# Shaping a nanobody against a bacterial transposase

The target is a bacterial transposase, an enzyme that moves segments of DNA, and the sequence here may be just one of its domains. The site is a mostly helical surface that mixes charged, polar and hydrophobic side chains.

Target sequence: CQFHFLRNIFTTIPKKNSKSFREAVKGIFKFTDINLAREAKNRLIHDYIDQPKYSKACASLDDGFEDAFQYTVQGNSHNRLKSTNLIERLNQE

Starting nanobody: QVQLVESGGALVQPGGSLRLSCAASGFLSSNTLMRWYRQAPGKEREWVAYIYFSNGYISYEDSVKGRFTISRDDARNTVYLQMNSLKPEDTAVYYCAKADKVRGAWTKASWGQGTQVTVSS

Modelled complex:
Amino acid sequence: CQFHFLRNIFTTIPKKNSKSFREAVKGIFKFTDINLAREAKNRLIHDYIDQPKYSKACASLDDGFEDAFQYTVQGNSHNRLKSTNLIERLNQE
Amino acid sequence: QVQLVESGGALVQPGGSLRLSCAASGFLSSNTLMRWYRQAPGKEREWVAYIYFSNGYISYEDSVKGRFTISRDDARNTVYLQMNSLKPEDTAVYYCAKADKVRGAWTKASWGQGTQVTVSS
Repeated sequence: CQFHFLRNIFTTIPKKNSKSFREAVKGIFKFTDINLAREAKNRLIHDYIDQPKYSKACASLDDGFEDAFQYTVQGNSHNRLKSTNLIERLNQE
Repeated sequence: QVQLVESGGALVQPGGSLRLSCAASGFLSSNTLMRWYRQAPGKEREWVAYIYFSNGYISYEDSVKGRFTISRDDARNTVYLQMNSLKPEDTAVYYCAKADKVRGAWTKASWGQGTQVTVSS
């Protein structure tokens, strides 16, 4: 699910001095349009791919984006509150 | 050691077209990401387009969407950037970069030396 996908990404990066990266990743999944989300994902990867501390996270994001976003779109179609709850749960970690 | 050679840069008038080539000396695998960047005088290098060979994902920077097209020729280990409707703001040195996913992480990018594109009347 999307929560586990993002959690797995965030376990591969430093806890400190990574706020910009974490916020950028979360921002990708706030889009309802997959094309805009994909563009945001690609720009994030280009911004961070050459920094070694993010190389694994960028690979994981790239590999799992399509499946993770389809789950988000499916959730948004059923209930906006469920989508909001997923983001809120991720923010508590 | 992977070497990348960009070619096809030229002086063209506004509205013109060019096709850039990025020829790689090594194998381009399903785990390869090829990127085009550009750098105008006095500006920072900016991303233009990328293609990920695994699933064929292609992405473009907003200012080039609909005008530039990235493609590949696996038999020649080459990636192309077709640039149409060129504008003076497209003037830059264009670079390609190659990175590969190995064991769940991206390698350090290999860069070419660049090819100059100048759009001027």

All structures and outcomes here are model predictions, so experiments might show something different. Residues are numbered sequentially along each chain, without an antibody numbering scheme. Each round makes a substitution in the current lead, the best binder so far.

## Round 1: Leu33→Glu

Leu33, in the binder's CDR1 loop, only grazes the target's Ile49. Should we expect glutamate here to raise or lower affinity? It is expected to lower it, and the starting design stays the lead.

The variant has no reliably modelled position on the target. A charge beside a hydrophobic isoleucine is a plausible cause.

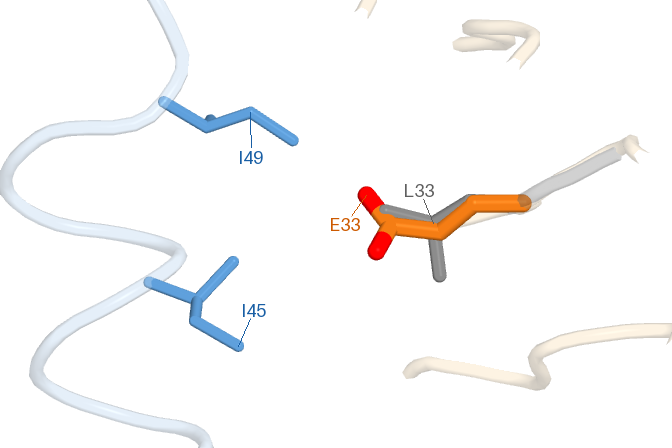
Leu33→Glu overlaid on the earlier pose near target Ile45 and Ile49, with the old side chain gray, the new one orange and target residues blue. Throughout, dashed lines are the polar contacts of just the one model drawn; some don't hold up in repeat predictions, and the text doesn't count them.

## Round 2: Tyr52→Asn

Tyr52, in CDR2, rests against the target's Asp62. Would the binder hold on more firmly with asparagine instead? No, the predicted hold is about the same, and the lead is unchanged.

Asn52 forms a hydrogen bond to Asp62, which may roughly repay the loss of the ring's packing.

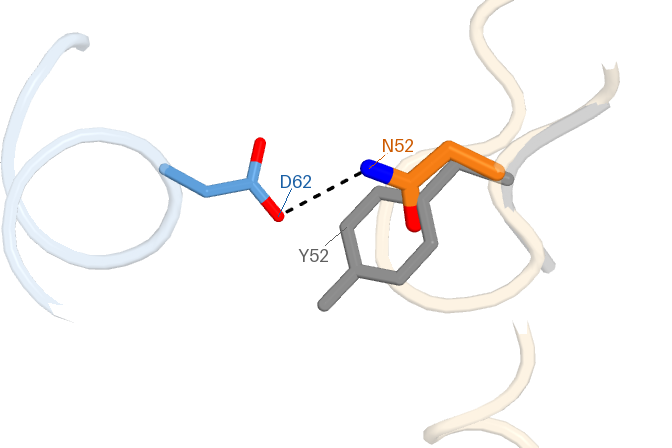
Tyr52→Asn beside target Asp62, with the old binder overlaid on the new pose.

## Round 3: Arg35→His

Arg35, in CDR1, lies against the target's His46 and forms a salt bridge with its Asp50. Does the nanobody bind better or worse with histidine here? Worse, by prediction, so arginine stays.

No dependable pose emerges. Histidine is shorter and mostly uncharged, so it probably cannot maintain the salt bridge.

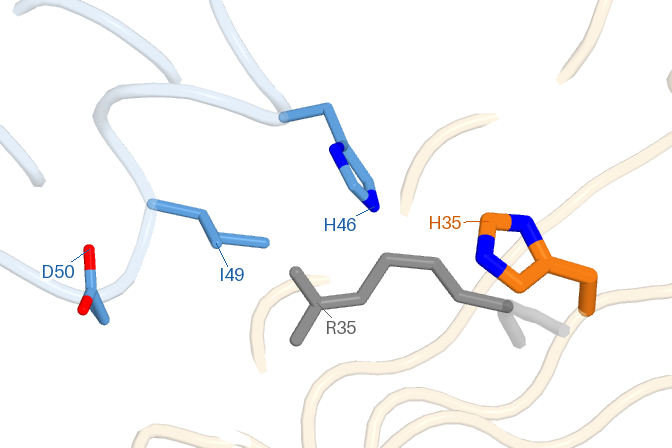
Arg35→His with target His46, Ile49 and Asp50.

## Round 4: Leu33→Phe

The binder's Leu33 makes only glancing contact with target Ile49. If we swap in phenylalanine, does the hold change? Yes, it is predicted to be far stronger, and this variant becomes the current lead.

Phe33 packs against target Ile45, His46 and Ile49. Elsewhere, binder Ala99 meets Ile49 and binder Trp106 gains a backbone hydrogen bond to target Ser55, while framework Trp47 loses contact with target Arg43. The larger ring seems to cover a hydrophobic patch that leucine hardly reaches.

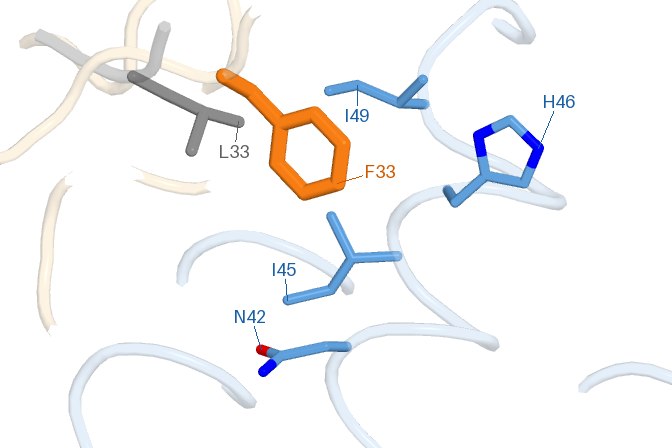
Leu33→Phe among target Asn42, Ile45, His46 and Ile49.

## Round 5: Phe33→His

The binder's Phe33 now sits on target Ile45, His46 and Ile49. Is histidine, another flat ring, a neutral replacement? No, it is predicted to be highly detrimental, and Phe33 is kept.

The variant cannot be placed with confidence. Ring shape alone appears insufficient, perhaps because histidine's polar nitrogens are poor partners for isoleucines.

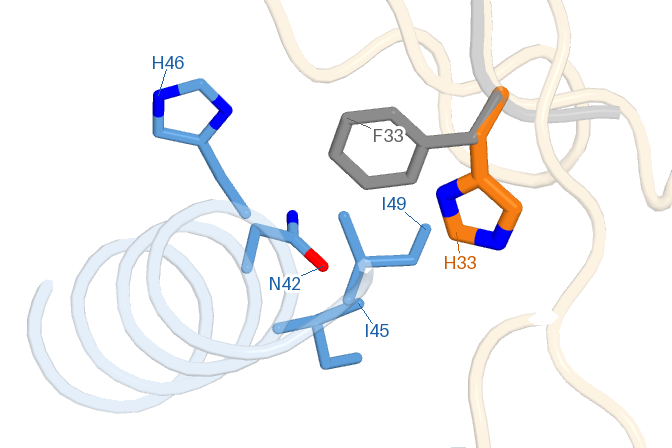
Phe33→His overlaid on the earlier pose, with target Asn42, Ile45, His46 and Ile49.

## Round 6: Ala105→Ser

Ala105, in CDR3, brushes the target's Ser55, Lys56 and Ala59. Should you prioritize a serine variant when choosing binders to make? There is no particular reason to, since computed binding is about level. The lead keeps alanine.

Ser105 settles against Ser55 and Lys56, and binder Trp106 also meets Ser55. These added contacts seem to be worth little.

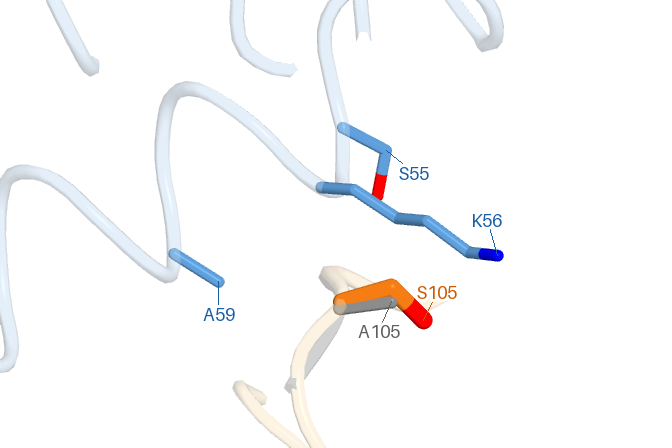
Ala105→Ser near target Ser55, Lys56 and Ala59.

## Round 7: Arg35→Gly

In the current lead, Arg35 pairs with the target's Asp50. Is glycine expected to enhance or reduce affinity? It is expected to reduce it sharply, so Arg35 remains.

The modelled pose is uncertain. Glycine has no side chain to form a salt bridge, and its flexibility may also loosen the binder's own structure.

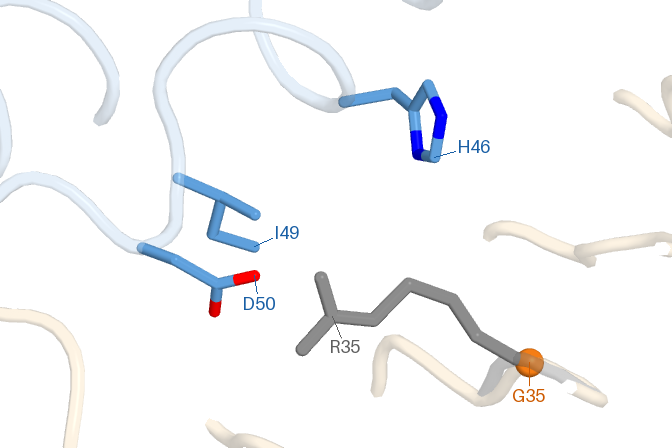
Arg35→Gly overlaid on the earlier pose, with target His46, Ile49 and Asp50.

## Round 8: Phe33→Thr

Binder Phe33 covers target Ile45, His46 and Ile49. Would threonine give a firmer grip? No, the predicted grip is far weaker, and the lead stands.

No trustworthy pose is found. Small and partly polar, threonine probably lacks both the reach and the hydrophobic surface for this patch.

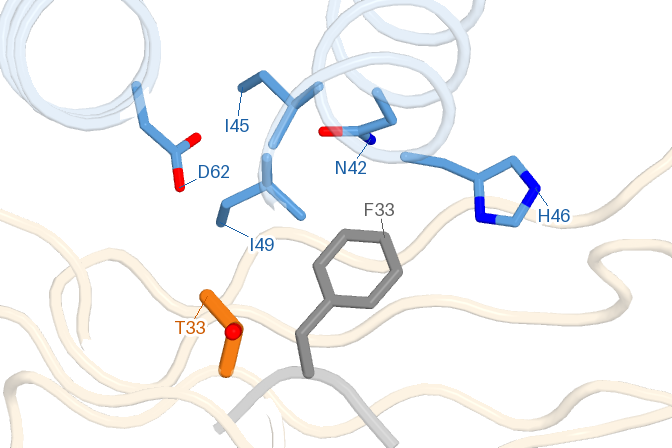
Phe33→Thr with target Asn42, Ile45, His46, Ile49 and Asp62.

## Round 9: Asn55→Asp

Asn55, in CDR2, lightly touches the target's Arg38 and Asn42. Is binding better or worse with aspartate? It is predicted to be better, and Asp55 joins Phe33 in the current lead.

Asp55 packs against Arg38, forms a salt bridge with target Lys41 and hydrogen-bonds to Asn42. Binder Ser59 also gains a hydrogen bond to target Arg43. Aspartate is nearly the same shape as asparagine, so the benefit likely comes from setting a negative charge beside positive ones.

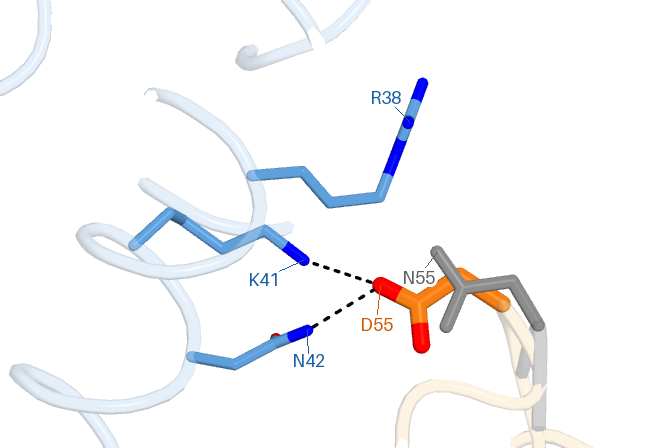
Asn55→Asp beside target Arg38, Lys41 and Asn42.

## Round 10: Tyr52→Asn

In this lead, Tyr52 both packs against target Asp62 and hydrogen-bonds to it. If we swap in asparagine now, does the binder hold on any differently? Yes, it is modelled to hold on better, and Asn52 is carried forward.

Asn52 hydrogen-bonds to both target Asn42 and Asp62, and binder Ser54 also bonds to Asp62. The backbones of binder Trp106 and target Ser55 pair up. On the other side of the ledger, binder Tyr57 and Ser59 lose hydrogen bonds to target Glu39 and Arg43 respectively, and binder Asp55 nears the like-charged target Glu66.

The same substitution is neutral in round 2. Phe33, Asp55 or both may position the loop so that the short amide can span its partners.

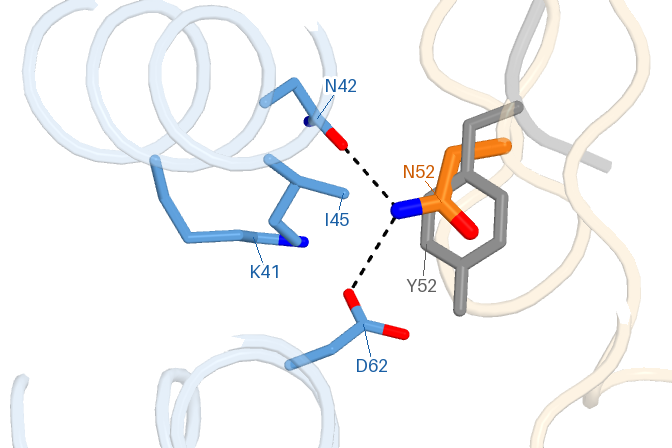
Tyr52→Asn among target Lys41, Asn42, Ile45 and Asp62.

## Round 11: Trp106→Asn

Trp106, in CDR3, nestles against target Ile45, Ile49, Cys58, Ala59 and Asp62, and hydrogen-bonds to the target backbone at Ser55 and Cys58. Is asparagine a neutral substitution? No, it harms predicted binding, so tryptophan stays.

Asn106 merely skims target Asp50. Other contacts shift, with binder Phe33 trading target His46 for Asp62. A small amide probably cannot replace the broad surface that tryptophan buries.

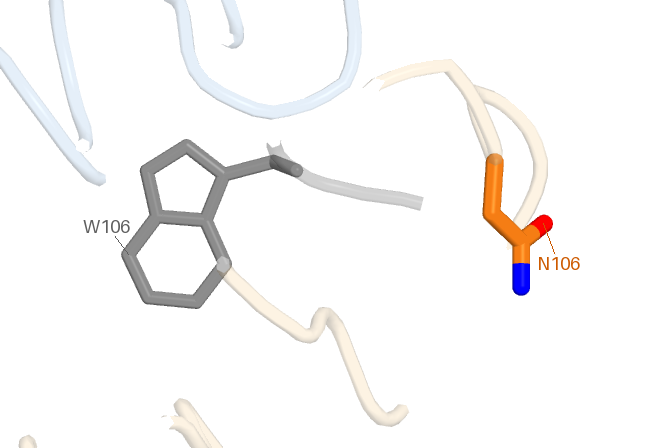
Trp106→Asn with the old binder overlaid on the new pose and no target residue close enough to draw.

## Round 12: Trp106→Gln

Glutamine offers a longer amide in place of binder Trp106, which lies between the target's Ile45 and Ile49 and its Cys58 and Ala59. Does this variant deserve priority? No, predicted binding falls, and the lead is unchanged.

Gln106 makes no lasting contact with the target, and binder Phe33 again leaves target His46. Extra length apparently does not make up for the missing ring.

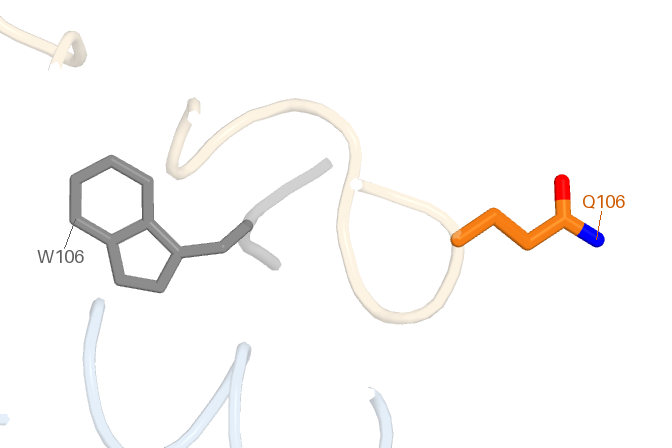
Trp106→Gln with the old binder overlaid on the new pose and no target residue near enough to show.

## Round 13: Asn52→Leu

Binder Asn52 hydrogen-bonds to target Asn42 and Asp62. Should the similarly sized leucine raise or lower affinity? It is expected to lower it, so Asn52 stays.

Leu52 touches both partners but bonds to neither. Binder Phe33 loses target Ile45, binder Ala99 loses target Ile49, and binder Tyr50 loses its bond to the target backbone. The amide's polarity seems to help seat the wider interface.

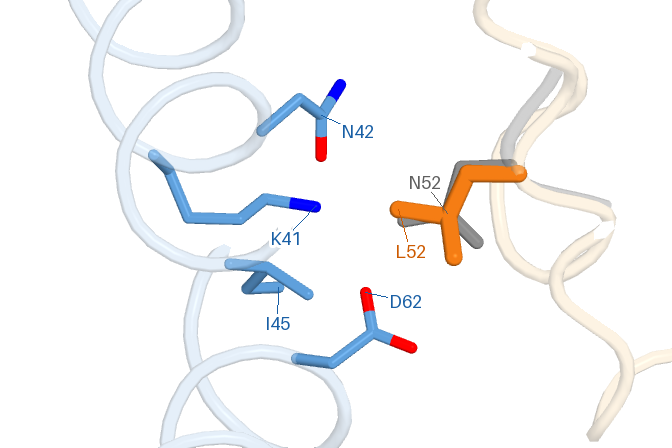
Asn52→Leu with target Lys41, Asn42, Ile45 and Asp62.

## Round 14: Ala105→Ser

Binder Ala105 now rests on target Ser55 and Lys56. Would serine make this lead hold on more firmly? No, about as firmly as before in the prediction, and alanine is retained.

Ser105 hydrogen-bonds to Ser55, but neighbouring Trp106 rearranges its contacts and loses its bond to the backbone of target Cys58. Gains and losses may cancel.

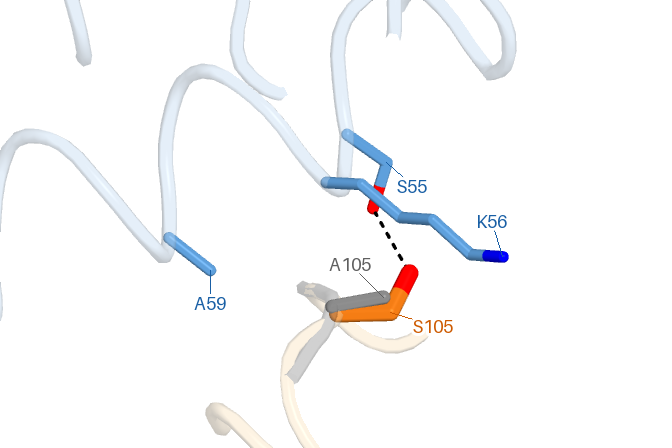
Ala105→Ser beside target Ser55, Lys56 and Ala59.

## Round 15: Asn52→Phe

The amide of binder Asn52 links target Asn42 and Asp62. Would phenylalanine bind better or worse? Worse, according to the prediction, and the lead stands.

Phe52 leans on target Asn42 and Ile45 without hydrogen bonds. Binder Phe33, Tyr50 and Ala99 lose the same contacts as with leucine, which suggests that nonpolar packing is a poor exchange for the polar link.

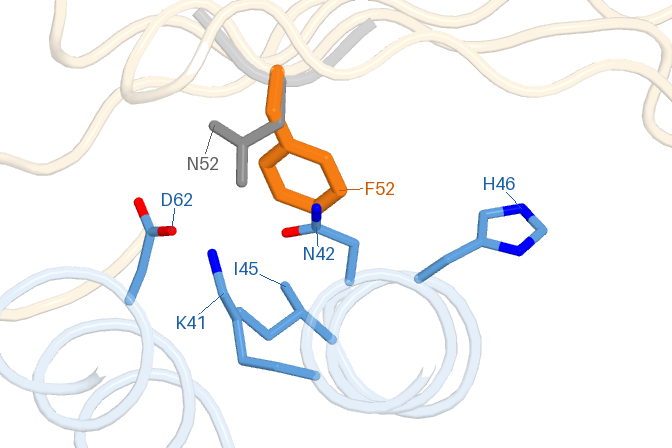
Asn52→Phe among target Lys41, Asn42, Ile45, His46 and Asp62.

## Round 16: Tyr50→Phe

Tyr50, in CDR2, lies against target Asn42 and His46 and hydrogen-bonds to the backbone of target Arg43. Is phenylalanine, which lacks the hydroxyl, a neutral change? Yes, predicted binding is similar, and the lead keeps tyrosine.

Phe50 preserves the ring contacts, while the hydrogen bond goes, as does binder Ala99's contact with target Ile49. The hydroxyl appears to contribute little.

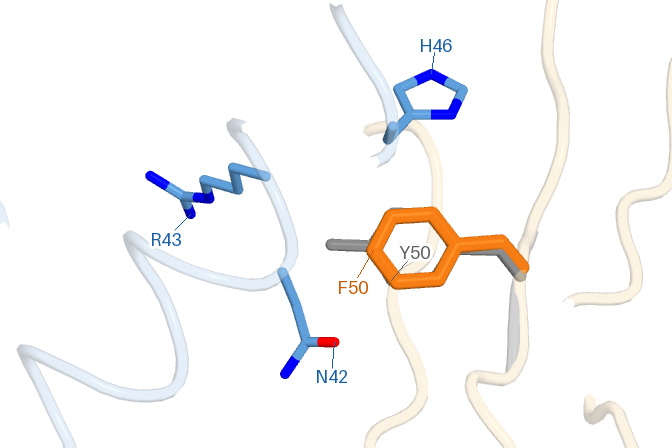
Tyr50→Phe with target Asn42, Arg43 and His46.

## Round 17: Asn52→His

Binder Asn52 bonds to target Asn42 and Asp62, and histidine can also donate and accept hydrogen bonds. Does swapping it in alter the hold? Yes, the modelled hold is far weaker, so asparagine remains.

His52 keeps the bond to Asp62 but only packs against Asn42. Binder Ser54 loses its bond to Asp62, and binder Trp106 its bond to target Cys58. The ring may disturb the local geometry, though the contacts do not explain why the penalty exceeds that of leucine or phenylalanine.

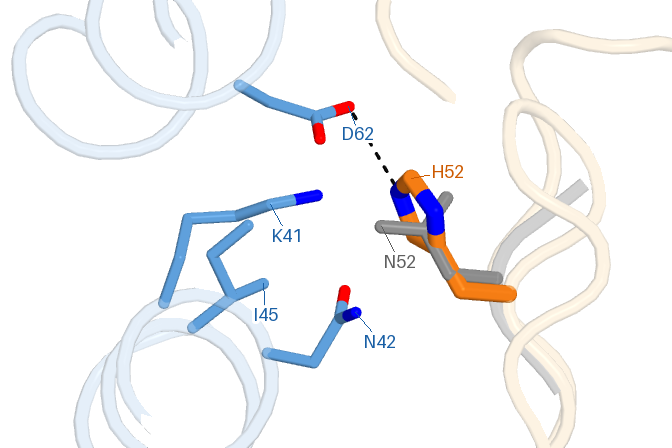
Asn52→His near target Lys41, Asn42, Ile45 and Asp62.

## Round 18: Ala105→Gln

Binder Ala105 contacts target Ser55 and Lys56. Should a glutamine variant move up your list? Not especially, as predicted binding is essentially unchanged. The lead stays as it is.

Gln105 touches the same residues, while binder Trp106 loses its bond to target Cys58. The longer side chain may simply extend into solvent.

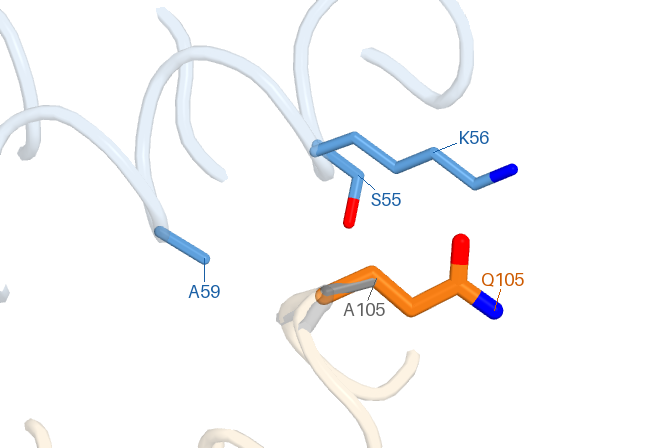
Ala105→Gln with target Ser55, Lys56 and Ala59.

## Round 19: Tyr57→Arg

Tyr57, in CDR2, packs against target Glu39 and Asn42. Is arginine expected to enhance or reduce affinity? It is expected to reduce it greatly, and tyrosine is kept.

Arg57 forms salt bridges with target Asp62 and Asp63, and binder Asp55 is no longer near target Glu66. Both changes look favorable, so they do not explain the result. Possibly the lost ring packing matters more, or arginine competes with binder Lys101, which already pairs with those aspartates.

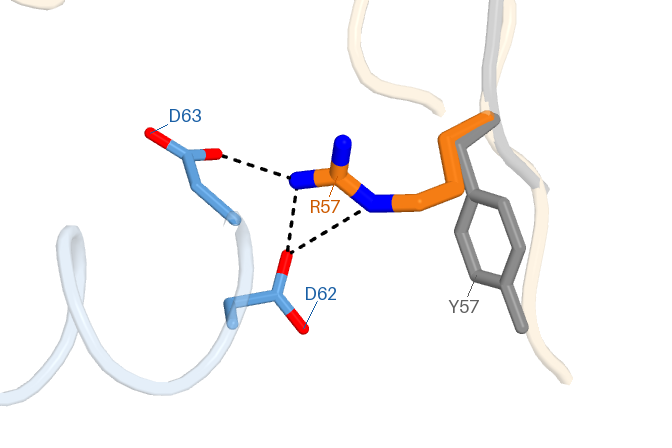
Tyr57→Arg near target Asp62 and Asp63, with the old binder overlaid on the new pose.

## The resulting design

The best design overall carries Leu33→Phe/Tyr52→Asn/Asn55→Asp and is predicted to bind far better than the starting nanobody, with a confidently modelled interface.

Its sequence: QVQLVESGGALVQPGGSLRLSCAASGFLSSNTFMRWYRQAPGKEREWVAYINFSDGYISYEDSVKGRFTISRDDARNTVYLQMNSLKPEDTAVYYCAKADKVRGAWTKASWGQGTQVTVSS

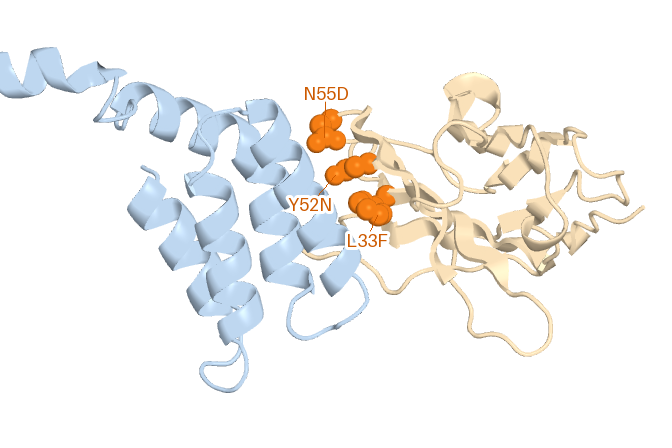
The whole final complex, with the target pale blue, the binder pale orange and the side chains of Leu33→Phe/Tyr52→Asn/Asn55→Asp as orange spheres.

## What this target wants from a binder

The predictions favor large hydrophobic rings over the target's Ile45 and Ile49, supplied by binder Phe33 and Trp106. Every smaller, more polar replacement tried at these positions fares worse.

Around that patch, they favor well-matched polar partners. Binder Arg35 pairs with target Asp50, and binder Asp55 with target Lys41. Once Phe33 and Asp55 are present, asparagine is the best residue tried at binder position 52, where it links target Asn42 and Asp62. Binder Trp47, Ser54, Ala99 and Lys101 also contact the target, but their importance is untested.

There is some freedom at binder position 105, which accepts alanine, serine or glutamine, and at position 50, which accepts tyrosine or phenylalanine. The predictions argue against shortening Arg35, placing leucine, phenylalanine or histidine at position 52, or trading Tyr57 for arginine, even though that trade creates new salt bridges.